The target is an archaeal protein containing a SWIM-type domain, and the sequence here may cover just one domain of it. The site lies mostly on beta strands, with some help from loops and helices, and mixes exposed hydrophobic side chains with charged ones.

Target sequence: MPMPDWIIEWIEKDRLVRNKYKISRKYLRRSKSMQFIEGEKKQDSEEWAWFKYMVISKKYGKYWVRYTDGLYECNCPFFSHRGICSHILGIAQLIDVWPKKETIFPSQKND

The starting binder, an antibody Fv: VH: EVTLKESGPALVKPTQTLTLTCTFSGFSLSDVRTAVGWIRQPPGKALEWLANISGRYLNLYNPSLKNRLTISKDTSKNQVVLTMTNMDPVDTATYYCAREYSFVFDVWGQGTMVTVSS VL: DIQMTQSPSSLSASVGDRVTITCLASEDILQSLAWYQQKPGKAPKLLIYAADKLQSGVPSRFSGSGSGTDYTLTISSLQPEDFATYYCQQLLKTPYTFGGGTKVEIK

Modelled complex:
């Protein structure tokens, strides 16, 4: 499944997010850096209801990534800053499960 | 300031269903990064995690109690409700609700003591 | 289930002492560990998250360390307000299990 256009545009327009995308490519080249911890599929579906991964970097330490129905979370500082990070981008590319745009850029109804 | 407060009966009889409400302020479950969990502590014993509910559809339960527990939320009222069926005297404990944020329980309610006896 | 073994179960110490409490996990928990302080009749209070990160508002005499299965909470110079029970909790996999607690008492 291809990377969503809105993420491609984000990577193109934001140098800091682009840098995290480059780092995510390093995680993909080292399969042991992204470890599945636990998760559950939706009933009668191949879609994930939720999952948790650990992303391990010798340089940056250990970070966990949680996913629930289109929402990604990570305990790294960059996620708190931008709503995405190299760890989330790595997992999304690894398993072809992408965040929903509204979980990062919510509609005005969420005010 | 983030606060949580537990409410419910102080005494239940064996076999009855316990219903506990956590009312919180200073955060909202519409914030998809937050969750509320329930933890209990029998008198003089260790803490035991029961369940979590988040701003998304993620309900997690302690597997040893999964068939007895239901957790639900009312986001507009800032409330989370835990029900626990078929209560037994061994379930006598202080029950806490706590906010889970950034993968830890960072703020806890004061707790409510629930005694299960005839 | 990941089991958490805390030691010692209790200890006696004097104000000013260095206190060390250990927590052993039954499998690698990847530093997904929190430390809590609990005083009698009160709720637990978060001290340390992610094994070694100090929670905001917690005095710097508290520190956490460890990796893999072995984790430590250290109080560098015990103060009168530190006499309490301390719990570790793993937050890697459900159920999110706690250690049995360590009671720190006045000598």
């Amino acid at each position: 499944m291809p990377m969503p256009d809105w993420i491609i545009e984000w990577i193109e327009k934001d140098r800091l997010v682009r840098n995290k995308y480059k780092i995510s490519r390093k995680y993909l080249r080292r399969s042991k850096s992204m470890q599945f911890i636990e998760g559950e599929k939706k009933q009668d579906s191949e879609e994930w209801a939720w999952f948790k991964y650990m992303v391990i970097s010798k340089k940056y330490g250990k970070y966990w990534v949680r996913y629930t129905d289109g929402l990604y979370e990570c305990n790294c500082p960059f996620f708190s800053h931008r709503g995405i990070c190299s760890h989330i981008l790595g997992i999304a590319q690894l398993i072809d499960v992408w965040p929903k745009k509204e979980t990062i850029f919510p509609s005005q109804k969420n005010d | 300031e983030v606060t949580l407060k537990e409410s419910g009966p102080a005494l239940v009889k064996p076999t009855q269903t316990l219903t506990l409400t956590c009312t919180f302020s200073g955060f909202s479950l519409s914030d998809v990064r937050t969750a509320v969990g329930w933890i209990r502590q029998p008198p003089g014993k260790a803490l035991e995690w029961l369940a979590n509910i988040s701003g998304r559809y993620l309900n997690l339960y302690n597997p040893s109690l999964k068939n007895r527990l239901t957790i639900s939320k009312d986001t507009s009222k800032n409330q989370v409700v835990l029900t626990m069926t078929n209560m037994d005297p061994v379930d006598t404990a202080t029950y806490y609700c706590a906010r889970e944020y950034s993968f830890v329980f960072d703020v806890w309610g004061q707790g409510t003591m629930v005694t299960v006896s005839s | 289930d990941i089991q958490m073994t805390q030691s010692p179960s209790s200890l006696s110490a004097s104000v000013g002492d260095r206190v060390t409490i250990t927590c052993l996990a039954s499998e690698d928990i990847l530093q997904s560990l929190a430390w809590y302080q609990q005083k009698p009749g009160k709720a637990p209070k978060l001290l340390i998250y992610a094994a070694d990160k100090l929670q905001s508002g917690v005095p710097s005499r508290f520190s956490g360390s460890g990796s893999g299965t072995d984790y430590t909470l250290t109080i560098s110079s015990l103060q009168p307000e530190d006499f309490a029970t301390y719990y570790c909790q793993q937050l890697l996999k459900t159920p999110y299990t706690f250690g049995g607690g360590t009671k720190v008492e006045i000598k």

Binder residues are marked HC for heavy chain or LC for light chain, and unmarked residues belong to the target. Numbering runs sequentially along each chain. All structures and effects on binding are computed estimates, untested by experiment. Each round edits the template, the best design so far, and only improvements carry forward.

Round 1 changes LC Leu92 to Asn, and the binder is expected to bind about as tightly. The backbone hydrogen bond to target Lys52 survives, but the polar Asn gives up leucine's contact with Ile37. Elsewhere, HC Arg33 meets Phe79 while HC Leu58 leaves Thr68, so gains and losses may cancel.

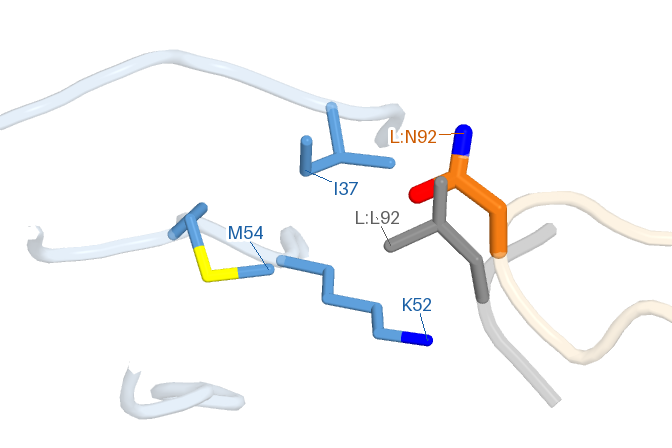
LC Leu92 to Asn, with the old side chain gray, the new one orange, and target Ile37, Lys52 and Met54 blue. Dashes in these pictures mark polar contacts in a single prediction; the discussion ignores those that don't recur across predictions.

With HC Tyr57 to Lys in round 2, predicted binding comes out stronger than for the template. The tyrosine only grazes target Asp69, and the lysine finds no lasting partner, so local contacts don't explain the gain. Farther off, LC Gln31 gains a hydrogen bond to Lys62 and HC Phe103 loses touch with Cys74. HC Lys57 joins the template.

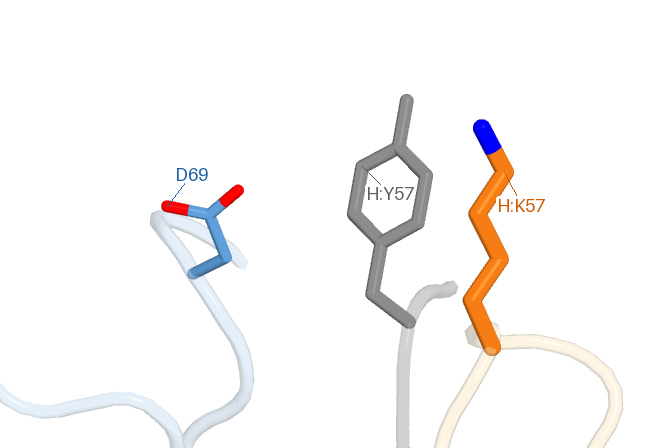
HC Tyr57 to Lys, with target Asp69.

Round 3 pairs HC Val32 to Ala with HC Glu100 to Arg, which I'd call a big loser for predicted binding. In the template, the valine rests against target Leu71 and the glutamate forms a salt bridge with Arg66. The variant cannot be placed reliably. Setting one arginine opposite another is a plausible cause, though the smaller alanine may share the blame.

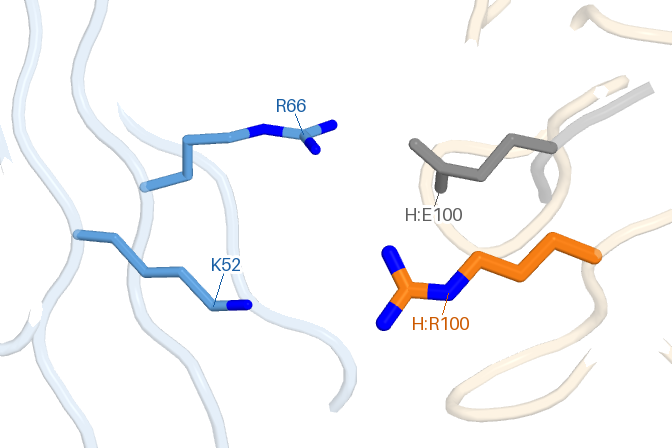
HC Glu100 to Arg, with target Lys52 and Arg66.

With HC Arg56 to Ile and LC Leu92 to Phe in round 4, the binder is expected to bind far less tightly. The arginine lies against target Leu71, and the leucine against Ile37 and Trp64. No convincing complex emerges with their replacements. Either the branched Ile or the bulky Phe could fit poorly, and this pairing cannot tell us which.

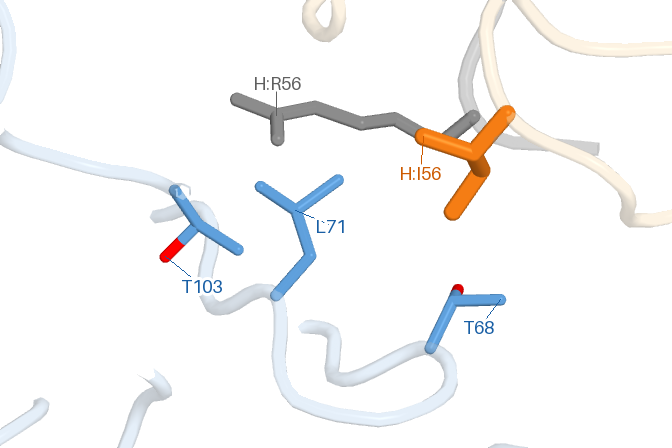
HC Arg56 to Ile, laid onto the earlier design's pose, with target Thr68, Leu71 and Thr103.

Round 5 combines HC Arg56 to Val with HC Leu58 to Met, and modeled binding comes out weaker. Valine keeps the contact with target Leu71 and adds Thr68, while methionine keeps Trp50 and adds Arg66. The contacts offer no clear reason for the decline: touching more residues need not mean fitting better.

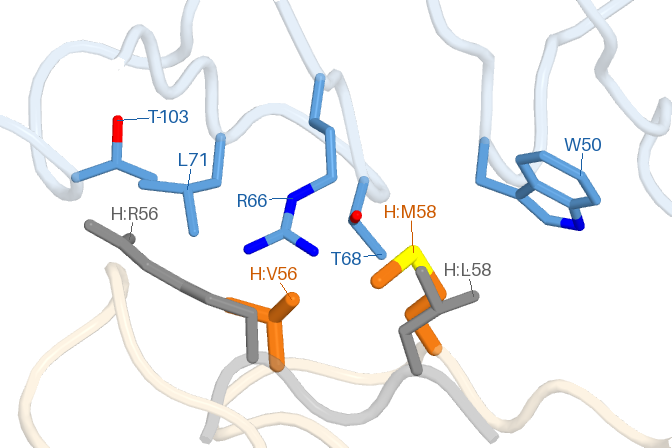
HC Arg56 to Val and HC Leu58 to Met, with target Trp50, Arg66, Thr68 and Leu71.

I'd call round 6, HC Arg56 to Met, neutral for predicted binding. Methionine leaves target Leu71 and merely brushes Glu73, and HC Phe103 loses a contact with Lys52. This suggests that the arginine's charge and packing contribute little overall.

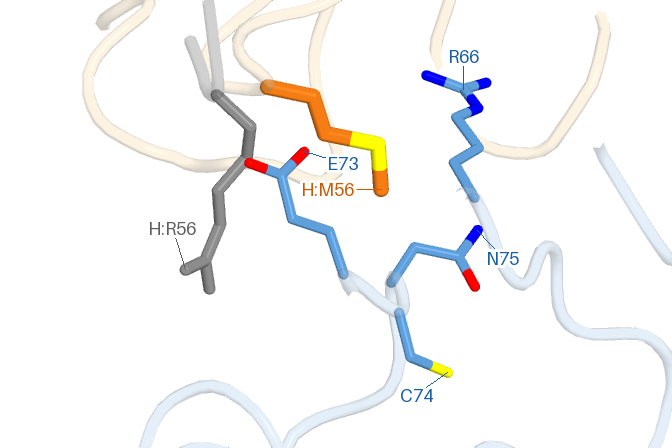
HC Arg56 to Met, with the old binder laid onto the new pose, near target Arg66, Glu73, Cys74 and Asn75.

With LC Ser32 to Lys in round 7, the binder is expected to bind much less tightly. The small serine sits against target Trp64, whereas the variant has no trustworthy pose. A long, positive side chain may crowd that ring or repel nearby Lys62.

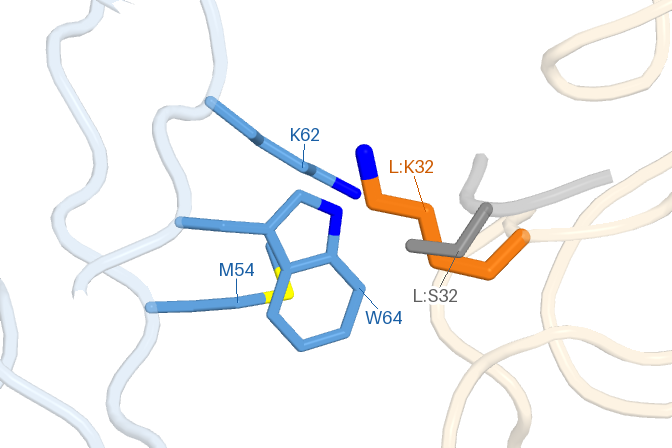
LC Ser32 to Lys, with target Met54, Lys62 and Trp64.

In round 8, LC Leu92 to Met leaves computed binding about equal to the template's. Like leucine, methionine touches target Ile37 and Trp64 and keeps the backbone hydrogen bond to Lys52. A hydrophobic side chain of similar size apparently does the same job.

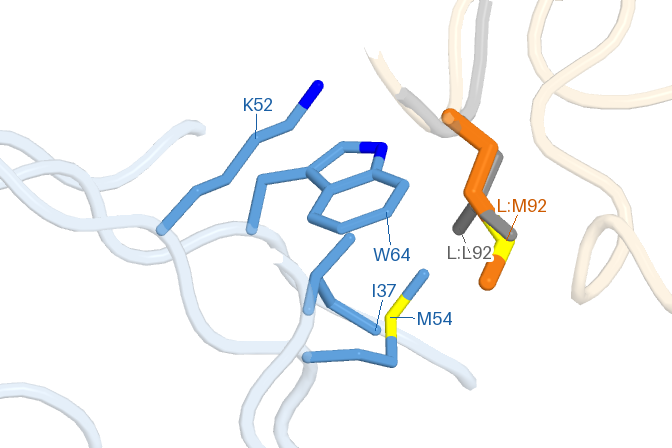
LC Leu92 to Met, with target Ile37, Lys52, Met54 and Trp64.

Round 9 takes HC Val32 to Asp, which I'd call neutral for modeled binding. Both side chains lean on target Leu71. Since a charge is tolerated, this spot may be partly open to water.

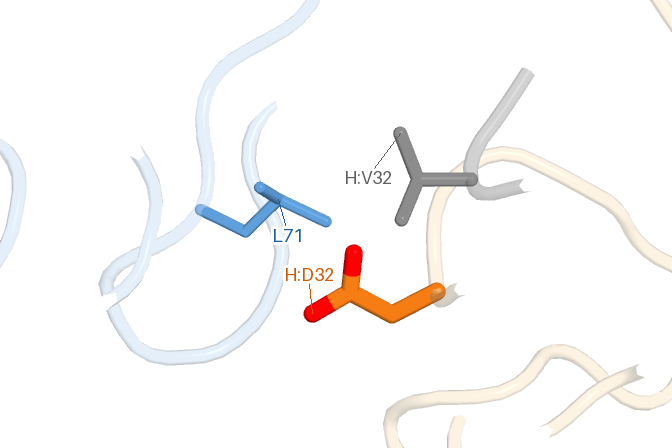
HC Val32 to Asp, with target Leu71.

With LC Lys93 to Met in round 10, the binder is expected to hold on far more weakly. The lysine lies alongside target Glu38, and without it the binder's placement becomes uncertain. Methionine offers similar reach with no charge, so attraction to the glutamate may matter even though no salt bridge is modeled.

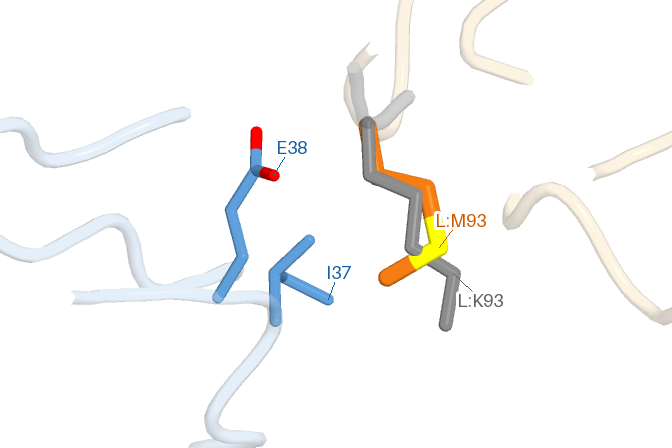
LC Lys93 to Met, with target Ile37 and Glu38.

Round 11 changes HC Arg56 to Tyr, and predicted binding comes out far stronger. Where the template's arginine touches target Leu71, tyrosine spreads across Thr68, Asp69 and Leu71 and hydrogen bonds to the Asp69 backbone. Next door, HC Lys57 now settles against Asp69 in a salt bridge, although it also approaches the like-charged Lys100, and HC Phe103 loses its Lys52 contact. A broad ring with a polar tip seems to suit this patch, offering a combination that Met, Val and Ile lack. HC Tyr56 joins the template.

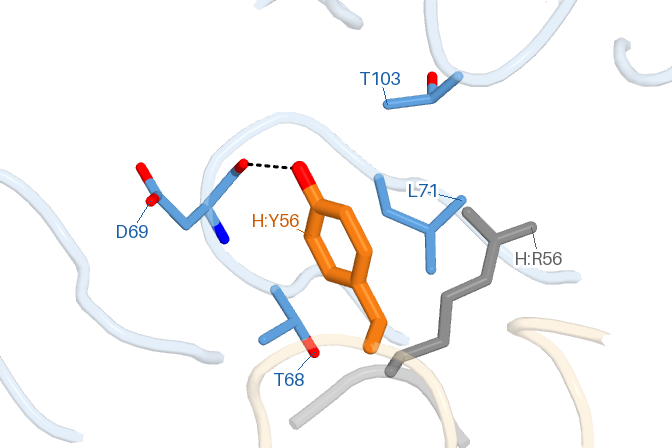
HC Arg56 to Tyr, with target Thr68, Asp69, Leu71 and Thr103.

Round 12 brings HC Leu60 to Val and HC Phe103 to Tyr, together a heavy loser for predicted binding. The shorter valine no longer reaches target Trp50. The new tyrosine retains Trp64, Arg66 and Asn75 but drops Cys74. HC Tyr56 also loses its hydrogen bond, HC Lys57 its packing against Asp69, and HC Leu58 its contact with Arg66. Either edit could be behind this wider loosening.

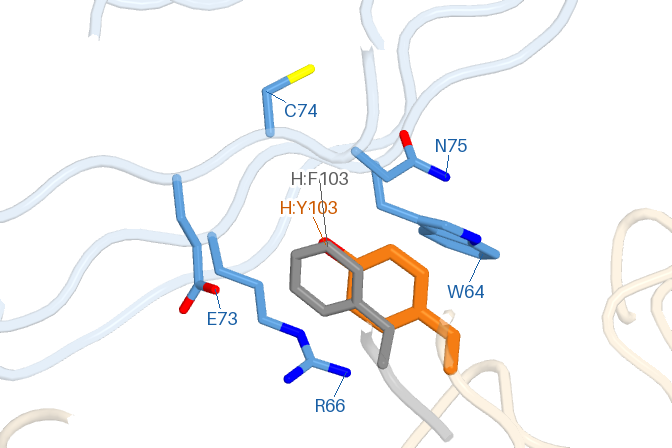
HC Phe103 to Tyr, with target Trp64, Arg66, Cys74 and Asn75.

With HC Phe103 to His and LC Leu92 to Ile in round 13, the binder is expected to bind about as tightly. Histidine keeps only target Trp64 among phenylalanine's partners, while isoleucine holds Ile37 and the Lys52 hydrogen bond and trades Met54 for Trp64. The salt bridge from HC Glu100 to Arg66 disappears, but one forms between LC Asp28 and Lys62, perhaps compensating.

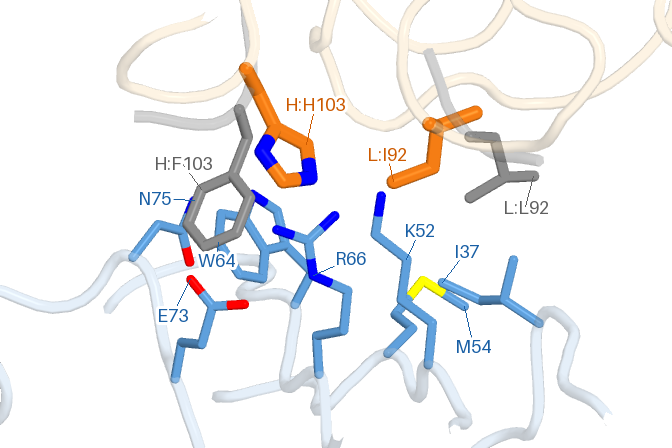
HC Phe103 to His and LC Leu92 to Ile, with target Ile37, Lys52, Met54, Trp64 and Arg66.

In round 14, with HC Leu58 to Ile, computed binding comes out far weaker than for the template. Both isomers touch target Trp50 and Thr68, but isoleucine meets Ala49 in place of Arg66. That modest shift hardly explains so large a drop. Branching closer to the backbone may be awkward here.

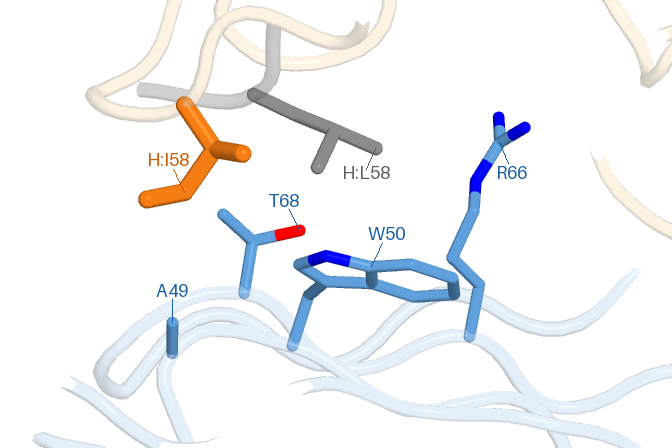
HC Leu58 to Ile, with target Ala49, Trp50, Arg66 and Thr68.

Round 15 pairs HC Ala35 to Leu with LC Gln31 to Glu, which I'd call a winner for predicted binding. Alanine has no stable partner, whereas the longer leucine reaches target Arg66. Glutamine only skims Lys62, whereas the negative glutamate forms a salt bridge with it. Both changes make chemical sense, but neither is tested alone. They enter the template together.

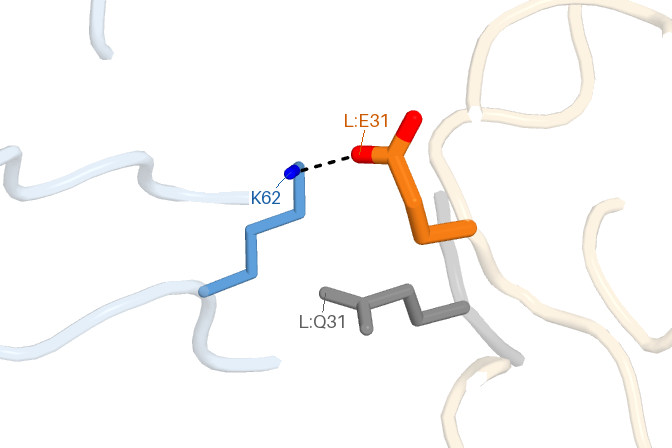
LC Gln31 to Glu, with target Lys62.

With HC Lys57 to Tyr in round 16, the binder is expected to bind less tightly. Restoring the starting residue keeps contact with target Asp69 but removes the salt bridge, and HC Leu35 slips off Arg66. As in round 2, lysine is favored, and here its attraction to Asp69 seems to outweigh any repulsion from Lys100.

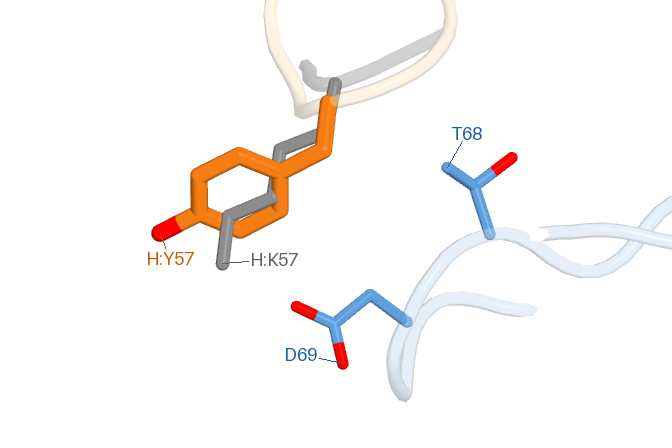
HC Lys57 to Tyr, with target Thr68 and Asp69.

Round 17 changes HC Thr34 to Val, and modeled binding comes out about level with the template. Neither residue makes lasting contact with the target, which probably explains why exchanging a hydroxyl for a methyl matters so little.

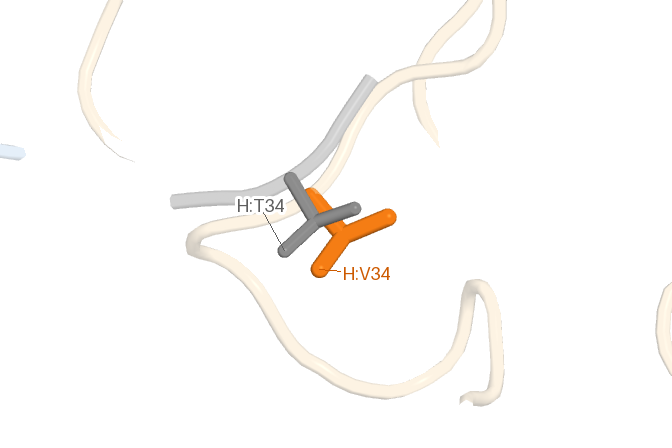
HC Thr34 to Val, with no target residue close enough to draw.

The best design is the one from round 15, carrying HC Ala35 to Leu, HC Arg56 to Tyr, HC Tyr57 to Lys and LC Gln31 to Glu. It is predicted to bind far more strongly than the starting Fv, and its interface is modeled with confidence.

Its sequence: VH: EVTLKESGPALVKPTQTLTLTCTFSGFSLSDVRTLVGWIRQPPGKALEWLANISGYKLNLYNPSLKNRLTISKDTSKNQVVLTMTNMDPVDTATYYCAREYSFVFDVWGQGTMVTVSS VL: DIQMTQSPSSLSASVGDRVTITCLASEDILESLAWYQQKPGKAPKLLIYAADKLQSGVPSRFSGSGSGTDYTLTISSLQPEDFATYYCQQLLKTPYTFGGGTKVEIK

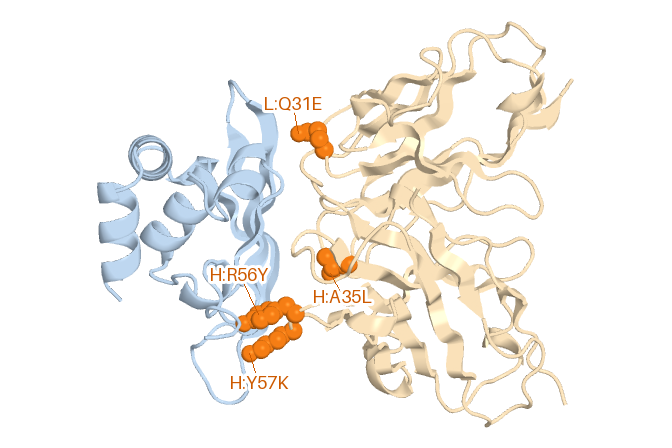
The whole final complex, with the target pale blue, the binder pale orange, and side chains that differ from the start as orange spheres.

So what does this target want? In the heavy chain's second binding loop, the predictions favor HC Tyr56 to cover the stretch from Thr68 to Leu71 and hydrogen bond to its backbone, a positive HC Lys57 beside Asp69, and HC Leu58 and HC Leu60 against Trp50. Around Arg66, the favored design combines packing from HC Leu35 and HC Phe103 with the negative charge of HC Glu100. On the light chain, it sets acidic LC Glu31 opposite Lys62, keeps LC Ser32 small, and meets Glu38 with LC Lys93 and hydrogen bonds from LC Thr94.

There is latitude at HC Val32 and HC Thr34, and at LC Leu92, whose backbone bond to Lys52 survives several substitutions. The predictions argue against Lys in place of LC Ser32, Met in place of LC Lys93, Ile in place of HC Leu58, and Tyr in place of HC Lys57. Reversing the charge of HC Glu100, shortening HC Leu60, and enlarging LC Leu92 or HC Phe103 also deserve caution, though each appears only alongside another edit.